The surface this binder covers is built largely from the target's strands, whose backbones offer hydrogen bonds along their length. Greasy side chains lie among them, with clusters of positive and negative charge nearby. The target is a haemin-degrading HemS/ChuX domain-containing protein from an unclassified Halomonas, and the binder is a minibinder of 91 residues. Every structure and every binding outcome discussed here is computed by a prediction model; none is measured.

Target sequence: MRWSLQVFNRHGRALHKCFALDEEPTPAWQALAKAGNVVPPAFTQSMPREERPLPQVPELAAEWAAMSDVHQFFGLLRRHGLERREANELMEGHFTRSLPPRAAEDVLWRAAEQRLPMMLFVASPGCVQIRTGQLVMPERRGDWLNLFGHRFTLHLDVMAITHVWRVFKPNRDGGVTSLEAFDAEGELVLQLYAERQEGRPERPTWRRLLEGCQTQEAVA
Starting binder sequence: MKVSFKEYKKIMKIIKEAAKKGEITTEVSDKNGNATLTSIDDVIPLDELNEKSELDDDDDVYNLFLPKDFTELTPEKLKKASELSKAFLKK

The predicted pose of the binder on its target:
Amino acid sequence: MRWSLQVFNRHGRALHKCFALDEEPTPAWQALAKAGNVVPPAFTQSMPREERPLPQVPELAAEWAAMSDVHQFFGLLRRHGLERREANELMEGHFTRSLPPRAAEDVLWRAAEQRLPMMLFVASPGCVQIRTGQLVMPERRGDWLNLFGHRFTLHLDVMAITHVWRVFKPNRDGGVTSLEAFDAEGELVLQLYAERQEGRPERPTWRRLLEGCQTQEAVA
Amino acid sequence: MKVSFKEYKKIMKIIKEAAKKGEITTEVSDKNGNATLTSIDDVIPLDELNEKSELDDDDDVYNLFLPKDFTELTPEKLKKASELSKAFLKK
């Protein structure tokens, strides 16, 4: 029997899952089993988000322009009480540009074709999985785009993506450009960057790839 | 039994080491399950990246040790999983 450790917040949302590769217990699995628990959870409903006034566009743009490190971005969101999608909407035409929802799938195809080393980010409520390196060519199966690589997989419901932005964030190395994909509820699904090292500029091939995407006007 | 998110972050170190040795795969899905990424690269607490986290160190999490084939978290399946895992923990 293969085992898993599945980690949930108090509302029943998964944070992280781990799966044994072998059916025989290893010392690592024995340690993980002891660190976990076996008591059935009593999940609770999440609290509604408290409403806050949105910031003025010139104020937000000035703070965004002043960033010197992408790690400052959450502080910017927190100070203004913004969700990531709300900030992207407010910065349309300044630091963000709407792309068609299909752009997330298209960029994955093109980055794989170009053998462009990537960083893929998928975040749960409390943690993020990062995959660094070249992609494999995707495989579409129904509504799902799949990457089956060496020691990584991505499964992406492309029909669930309703909003995509190209996002530019200043830093000390010429800025970074990302693709951010969101679902109909406004939740982040996936973030894409080209692989880079701190202190080095982002790859020009990546910036050109994203800048070459057809842009989209806001959908009514 | 629930644990704190701080204690879970200690478990993440064990997970990271086991994944690099090829003993496990790790995966994270977005909030609504529309993307799932498995990799041997790092799984990182969002607060360590100065990213928005819905959890702080004192928040409760549930670490459930389940057979891989459990696809739903019904009370019946969780009770069965609890029984099976007790036998495993005796080793």

Picture the starting complex. Binder residues T25 and E27 pair backbone to backbone with target F19 and K17, and binder Y62, L64 and L66 do the same with target F8, Q6 and S4. Binder L37 sits among target L120, V122 and L154. This design is the first reference, and each round tests replacements on the current one.

Should I expect T26N + N63S + S82I, two strand positions and one in the second helix, to leave binding to the target intact, or change it?
Prediction: Change it, for the better. N26 stays against target H16, and its hydrogen bond now goes there instead of to target Q129. S63 gives up a backbone hydrogen bond to target N37 and keeps only light contacts. I82 rests on target P40, where S82 only grazed V38. The added greasy surface at 82 probably helps, but the three arrive together. All three join the reference.

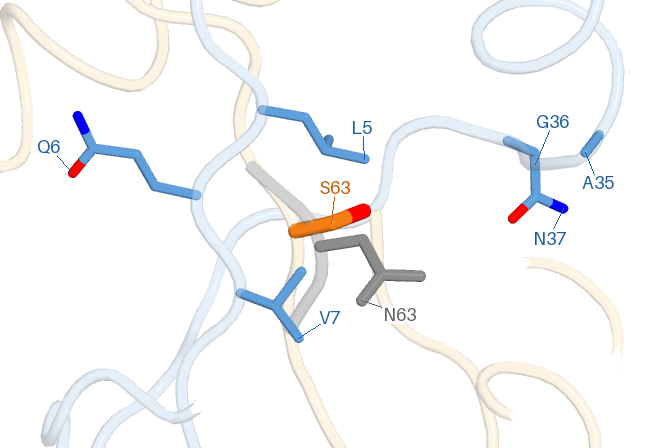
N63S, with the old side chain gray, the new one orange, and target residues L5, Q6, V7, A35, G36 and N37 blue. Here and below, any dashes link polar atoms that lie close in one sampled model; the discussion ignores those that don't recur across predictions.

Next, would N32F + L37M + V43T tighten or loosen the grip on the target?
Prediction: Loosen it. In its loop, N32 hydrogen-bonds to target D183 and E185; F32 lies against R13, E185 and E187 without those bonds. M37 keeps its greasy neighbours and adds more, and T43 still meets target H16 and C127. Losing a polar partner for the acids is the likeliest cost, though no replacement is tested alone. The reference stands.

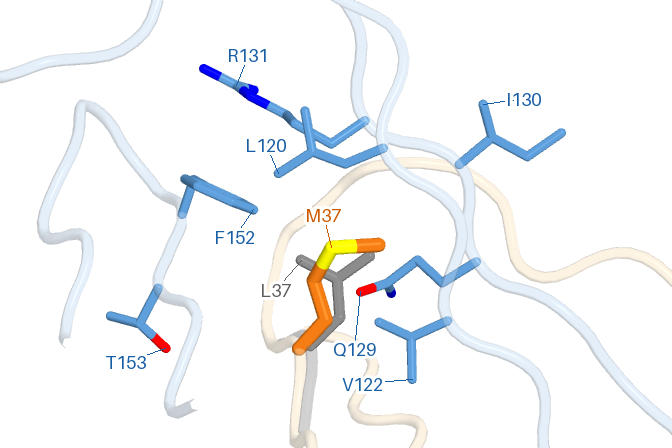
L37M among target residues L120, V122, Q129, I130, R131, F152 and T153.

State whether N32D + L49A + E54Q, all in loops, is favourable or unfavourable for binding.
Prediction: Unfavourable. D32 trades hydrogen bonds with target D183 and E185 for a negative charge close to both. A49 loses a light touch on H71, while Q54 keeps its backbone bond with P125. Repulsion between like charges at 32 is a reasonable inference, but the trio is not separated. The reference is unchanged.

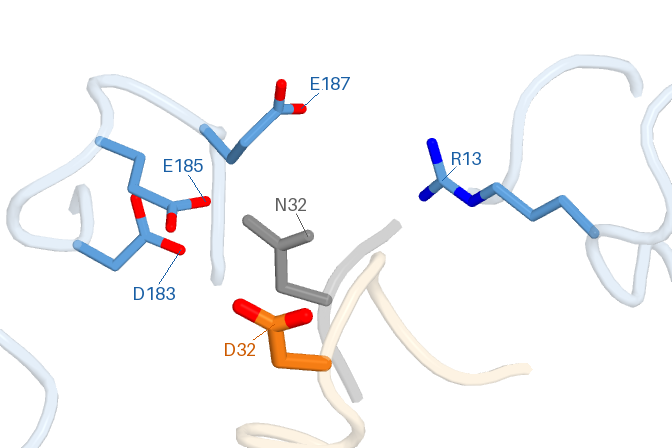
N32D beside target residues R13, D183, E185 and E187.

Should I expect T25D + L37I + N50P to change binding, or leave it intact?
Prediction: Leave it intact. D25 keeps its backbone pairing with target F19 and swaps contact with L21 for a salt bridge to R151. I37 keeps V122 and Q129, loses R131 and L154, and reaches L120 and F152. P50 settles against V70 and H71. Gains and losses probably offset each other. None of the three is carried forward.

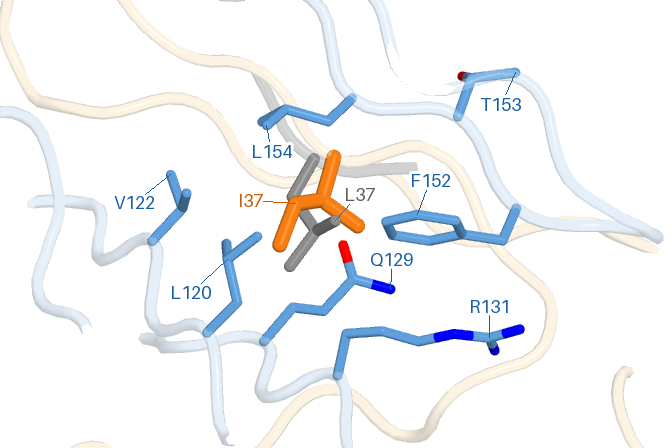
L37I among target residues L120, V122, Q129, R131, F152, T153 and L154.

Would E23H + F70L, both in loops, tighten or loosen the grip?
Prediction: Neither, likely. H23 keeps its backbone pairing with target L21 and its contact with T26, and adds a hydrogen bond to D22. F70 only grazes target Q6, and L70 reaches nothing lasting. With so little contact at 70, there is probably little to lose there. The reference remains as it is.

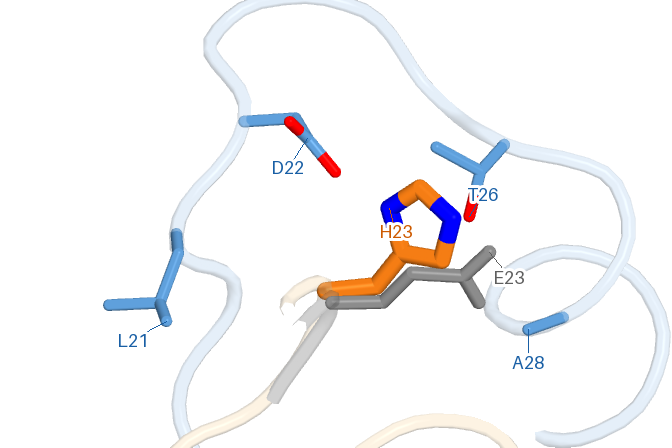
E23H beside target residues L21, D22, T26 and A28.

Is V28A + L66I, one replacement in each of two strands, favourable or unfavourable?
Prediction: Unfavourable. V28 nestles against target V122, A123, S124 and Q129, whereas A28 makes only faint contact with L15, V122 and Q129. I66 keeps both its backbone bonds to target S4 and its contact with Q6. The missing greasy bulk at 28 is therefore the likelier cause, though the pair is tested together. Neither is adopted.

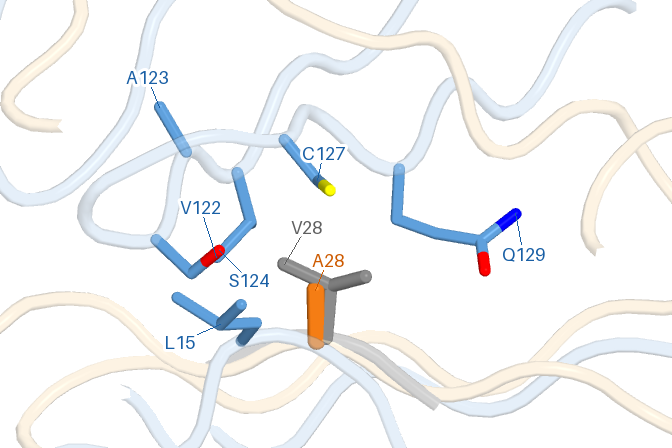
V28A beside target residues L15, V122, A123, S124, C127 and Q129.

Should I expect D60F + L66V + P67R to leave binding intact, or change it?
Prediction: Change it, for the worse. F60 finds target P41, but V66 keeps only one of its two backbone bonds to S4 and loses Q6. P67 sits against target M1 and W3; R67 has only slight contact with M1 and R2. A positive side chain near R2 looks like a poor exchange for that greasy contact, though the blame may be shared. The reference holds.

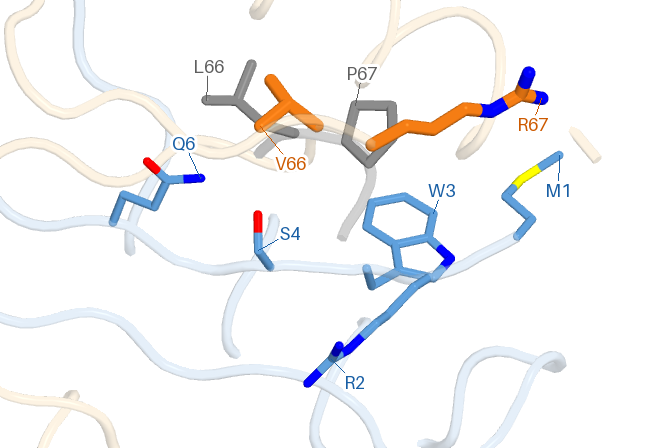
P67R and L66V beside target residues M1, R2, W3, S4 and Q6.

Would I40M + L49W + E51Y tighten the grip or loosen it?
Prediction: Loosen it. W49 gains target F121, V128 and I130, and Y51 gains A123 and a hydrogen bond to Q191. Against that, Y51 gives up the salt bridge between E51 and target R84, and M40 has a weaker hold on R151. The lost charge pair may outweigh the new aromatic contacts, but the three are not separated. The reference stays put.

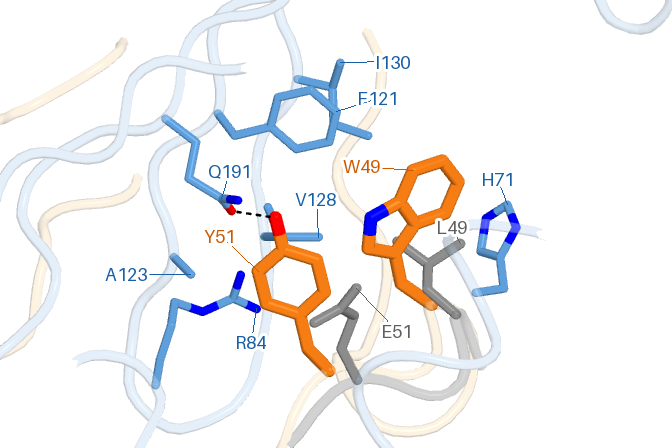
E51Y and L49W among target residues H71, R84, F121, A123, V128, I130 and Q191.

State whether I24L + D30N, a strand position and a nearby loop position, is favourable or unfavourable.
Prediction: Favourable. L24 keeps its contact with target C18 and adds W29. D30 holds a negative charge close to target D183; N30 removes it, hydrogen-bonds through its side chain to the backbone of L188, and stays against V189. Relief of repulsion probably contributes, but the pair shares the credit. Both replacements enter the reference.

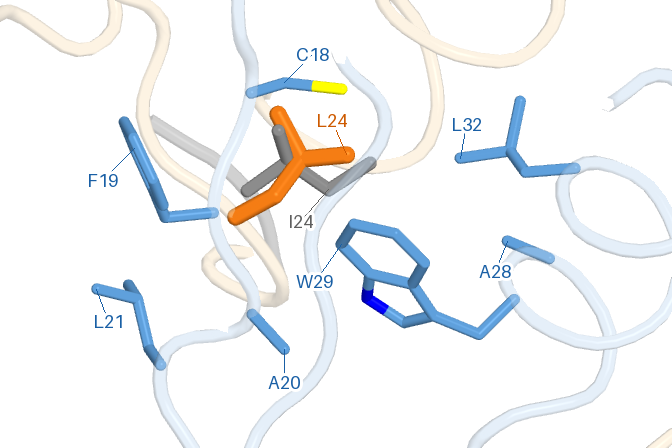
I24L among target residues C18, F19, A20, L21, A28, W29 and L32.

Should I expect Y8P + S39W + K86G to change binding from this new reference?
Prediction: Change it, much for the worse. Y8, in the first helix, touches target V7, H16 and C127 and hydrogen-bonds to H16; P8 loses all of it. Nearby binder F5 also loses its contacts. W39 trades a side-chain hydrogen bond to Q129 for wider contact that includes R131 and R151, and position 86 faces no target either way. Proline tends to disrupt helices, which is a likely part of the damage. None is kept.

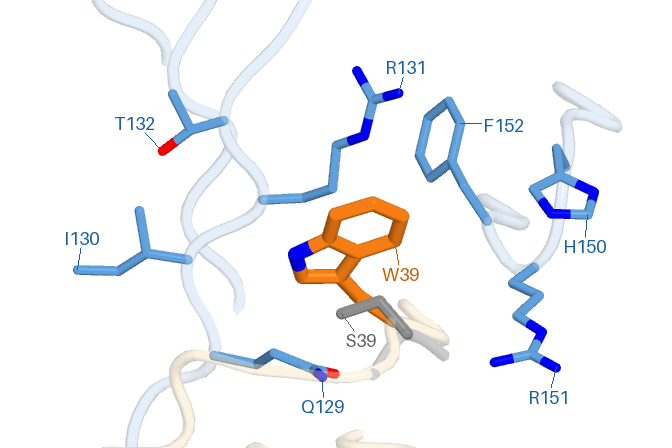
S39W among target residues Q129, I130, R131, T132, H150, R151 and F152.

Would M12S + A18L + T25Q tighten or loosen the grip?
Prediction: Loosen it. Position 12 has no lasting contact before or after. L18 gains target A28, and Q25 keeps its backbone pairing with F19 but drops L21. These local changes do not clearly explain the result; some contacts also thin elsewhere, such as binder E27 against target K17. The reference is untouched.

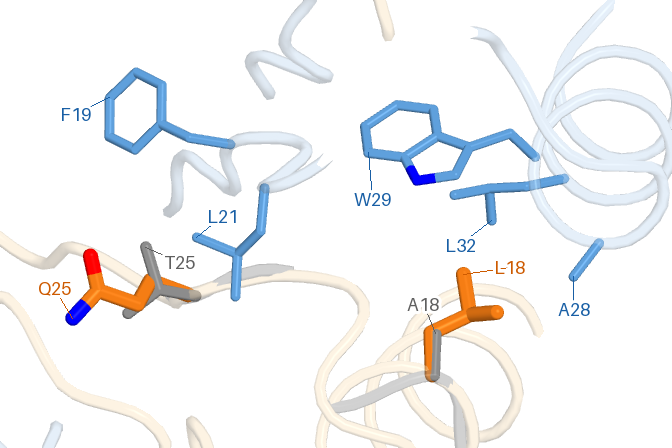
T25Q and A18L beside target residues F19, L21, A28, W29 and L32.

Is N34E + E54K + F88W favourable or unfavourable for binding?
Prediction: Unfavourable. E34 keeps its backbone pairing with target D157 and its contacts with A160 and V189, but brings a negative charge close to D183. K54 loses its backbone bond with P125. W88 exchanges Q30 and A33 for W29. Repulsion at 34 is a plausible contributor, not an isolated one. The reference carries on.

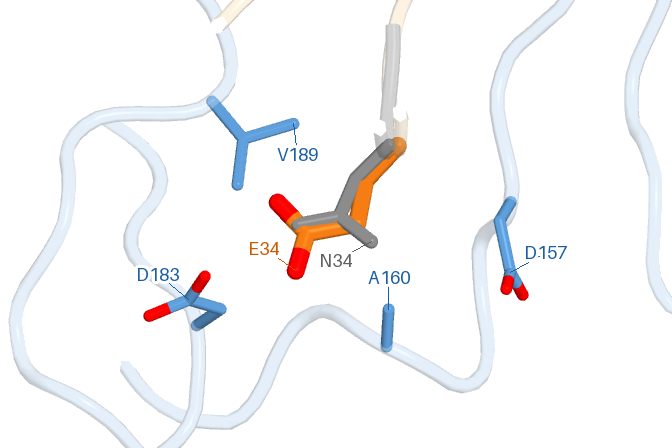
N34E beside target residues D157, A160, D183 and V189.

Should I expect E27V + L46V to leave binding intact, or change it?
Prediction: Change it, much for the worse. V27 keeps its backbone bond with target K17 and its contact with F19, but no longer lies against K17. V46 keeps its backbone bond with G126 and loses A123. Removing a negative charge beside target K17 may hurt, yet the contacts alone do not explain so large a drop. Both are dropped.

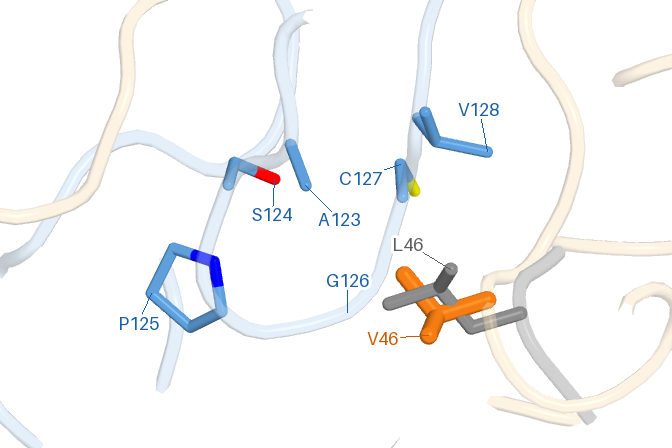
L46V among target residues A123, S124, P125, G126, C127 and V128.

Would E17K + S85A, one in each of two helices, tighten or loosen the grip?
Prediction: Neither, likely. Binder position 17 meets no target residue with either side chain, and A85 brushes target W3 just as S85 does. With almost no contact at stake, a flat result is unsurprising. The reference does not move.

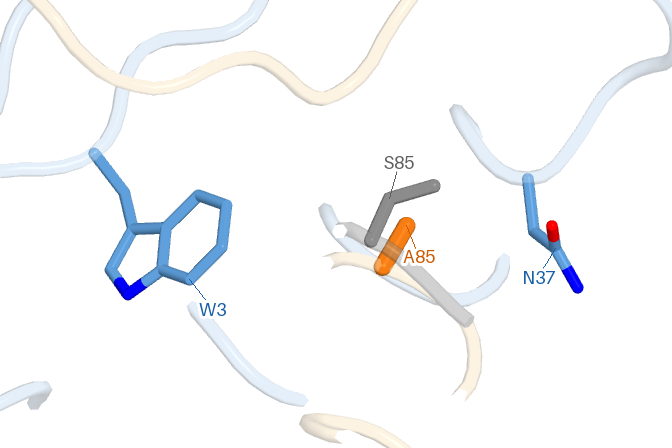
S85A beside target residues W3 and N37.

State whether E27S + S29T + A35S, all in strands, is favourable or unfavourable.
Prediction: Unfavourable. S27 keeps its backbone bond with target K17 and its contact with F19, but again leaves K17's side. T29 has the same light contacts as S29. S35 keeps V122 and V189 and adds a side-chain hydrogen bond to the backbone of V189. The missing negative charge at 27 is a fair suspect, not a proven one. The reference survives.

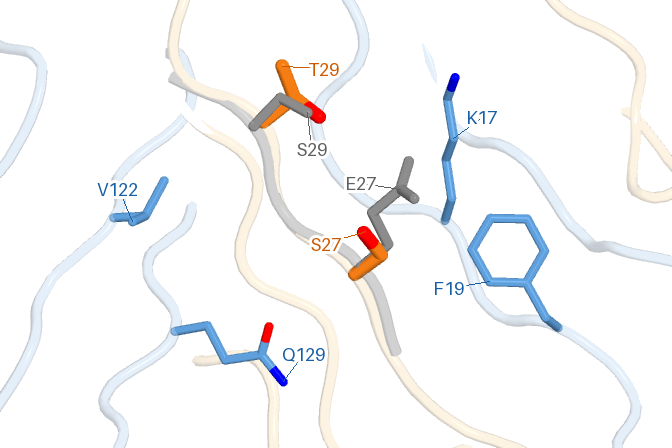
E27S and S29T beside target residues K17, F19, V122 and Q129.

Should I expect G22F + V43A, both in loops, to change binding?
Prediction: Change it, for the worse. F22 makes only light contact with target A20 and T26, despite its size. V43 touches target H16 and C127; A43 keeps H16 alone. Lost greasy bulk at 43 probably contributes, but the new ring at 22 cannot be excluded. The reference stays.

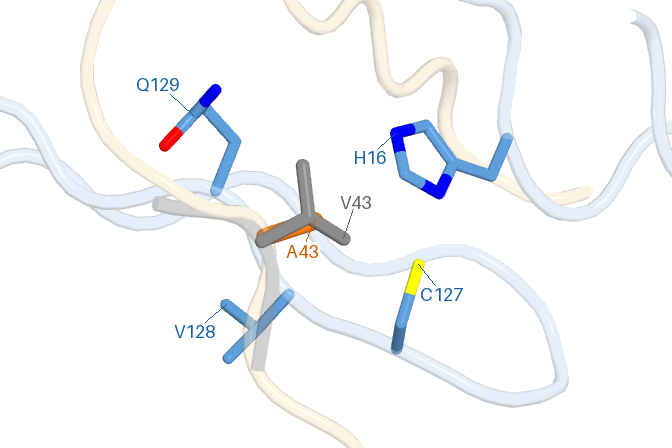
V43A beside target residues H16, C127, V128 and Q129.

Would G33A + E51H tighten or loosen the grip on the target?
Prediction: Loosen it. A33 touches target W144 as lightly as G33 does. H51 gives up the salt bridge with target R84 and only skims R84 and F74. The lost charge pair is the more visible change, so it is the likelier cause. Neither is retained.

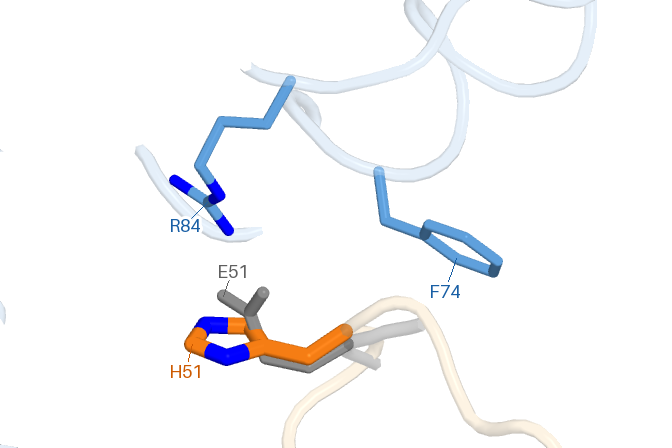
E51H beside target residues F74 and R84.

Is N34I + D41N + L89D favourable or unfavourable?
Prediction: Unfavourable. I34 keeps its backbone bond with target D157 and even widens its contacts. N41, however, loses a salt bridge with R131 and a backbone bond to Q129, and D89 leaves target A33 and K34 entirely. Lost charge pairing at 41 is one likely cost, with the loss at 89 alongside it. The reference is unaltered.

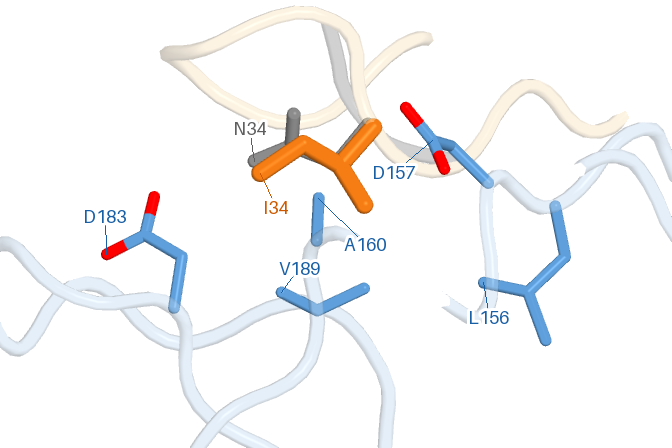
N34I beside target residues L156, D157, A160, D183 and V189.

The best design overall is the start carrying T26N, N63S, S82I, I24L and D30N, and it is predicted to bind far better than the start.

Final binder sequence: MKVSFKEYKKIMKIIKEAAKKGELTNEVSNKNGNATLTSIDDVIPLDELNEKSELDDDDDVYSLFLPKDFTELTPEKLKKAIELSKAFLKK

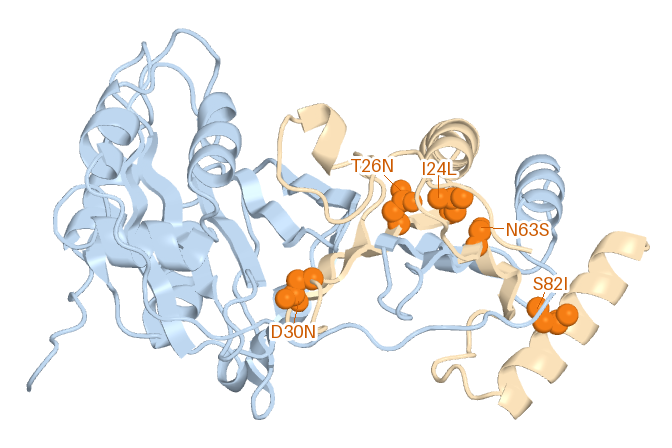
The whole final complex, target pale blue and binder pale orange, with the side chains that differ from the start as orange spheres.

So what does this target want from a binder? The predictions favor strands that keep their backbone pairing, with greasy side chains between them: valine at 28 and 43, leucine at 24 and 46. Position 37 seems to accept isoleucine as well as leucine. In the first helix, they favor keeping tyrosine at 8, against target V7, H16 and C127.

Charge should be matched. The predictions favor glutamate at 27 near target K17, glutamate at 51 for R84, and aspartate at 41 for R131. Near target D183, they favor neutral, polar asparagine at 30, 32 and 34. Avoid adding negative charge there, putting proline in the first helix, or trimming greasy side chains that touch the target. Positions 17, 70 and 85 look freer, since they barely meet the target. Nearly all of these lessons come from replacements tested together, so treat each as a lead to test alone.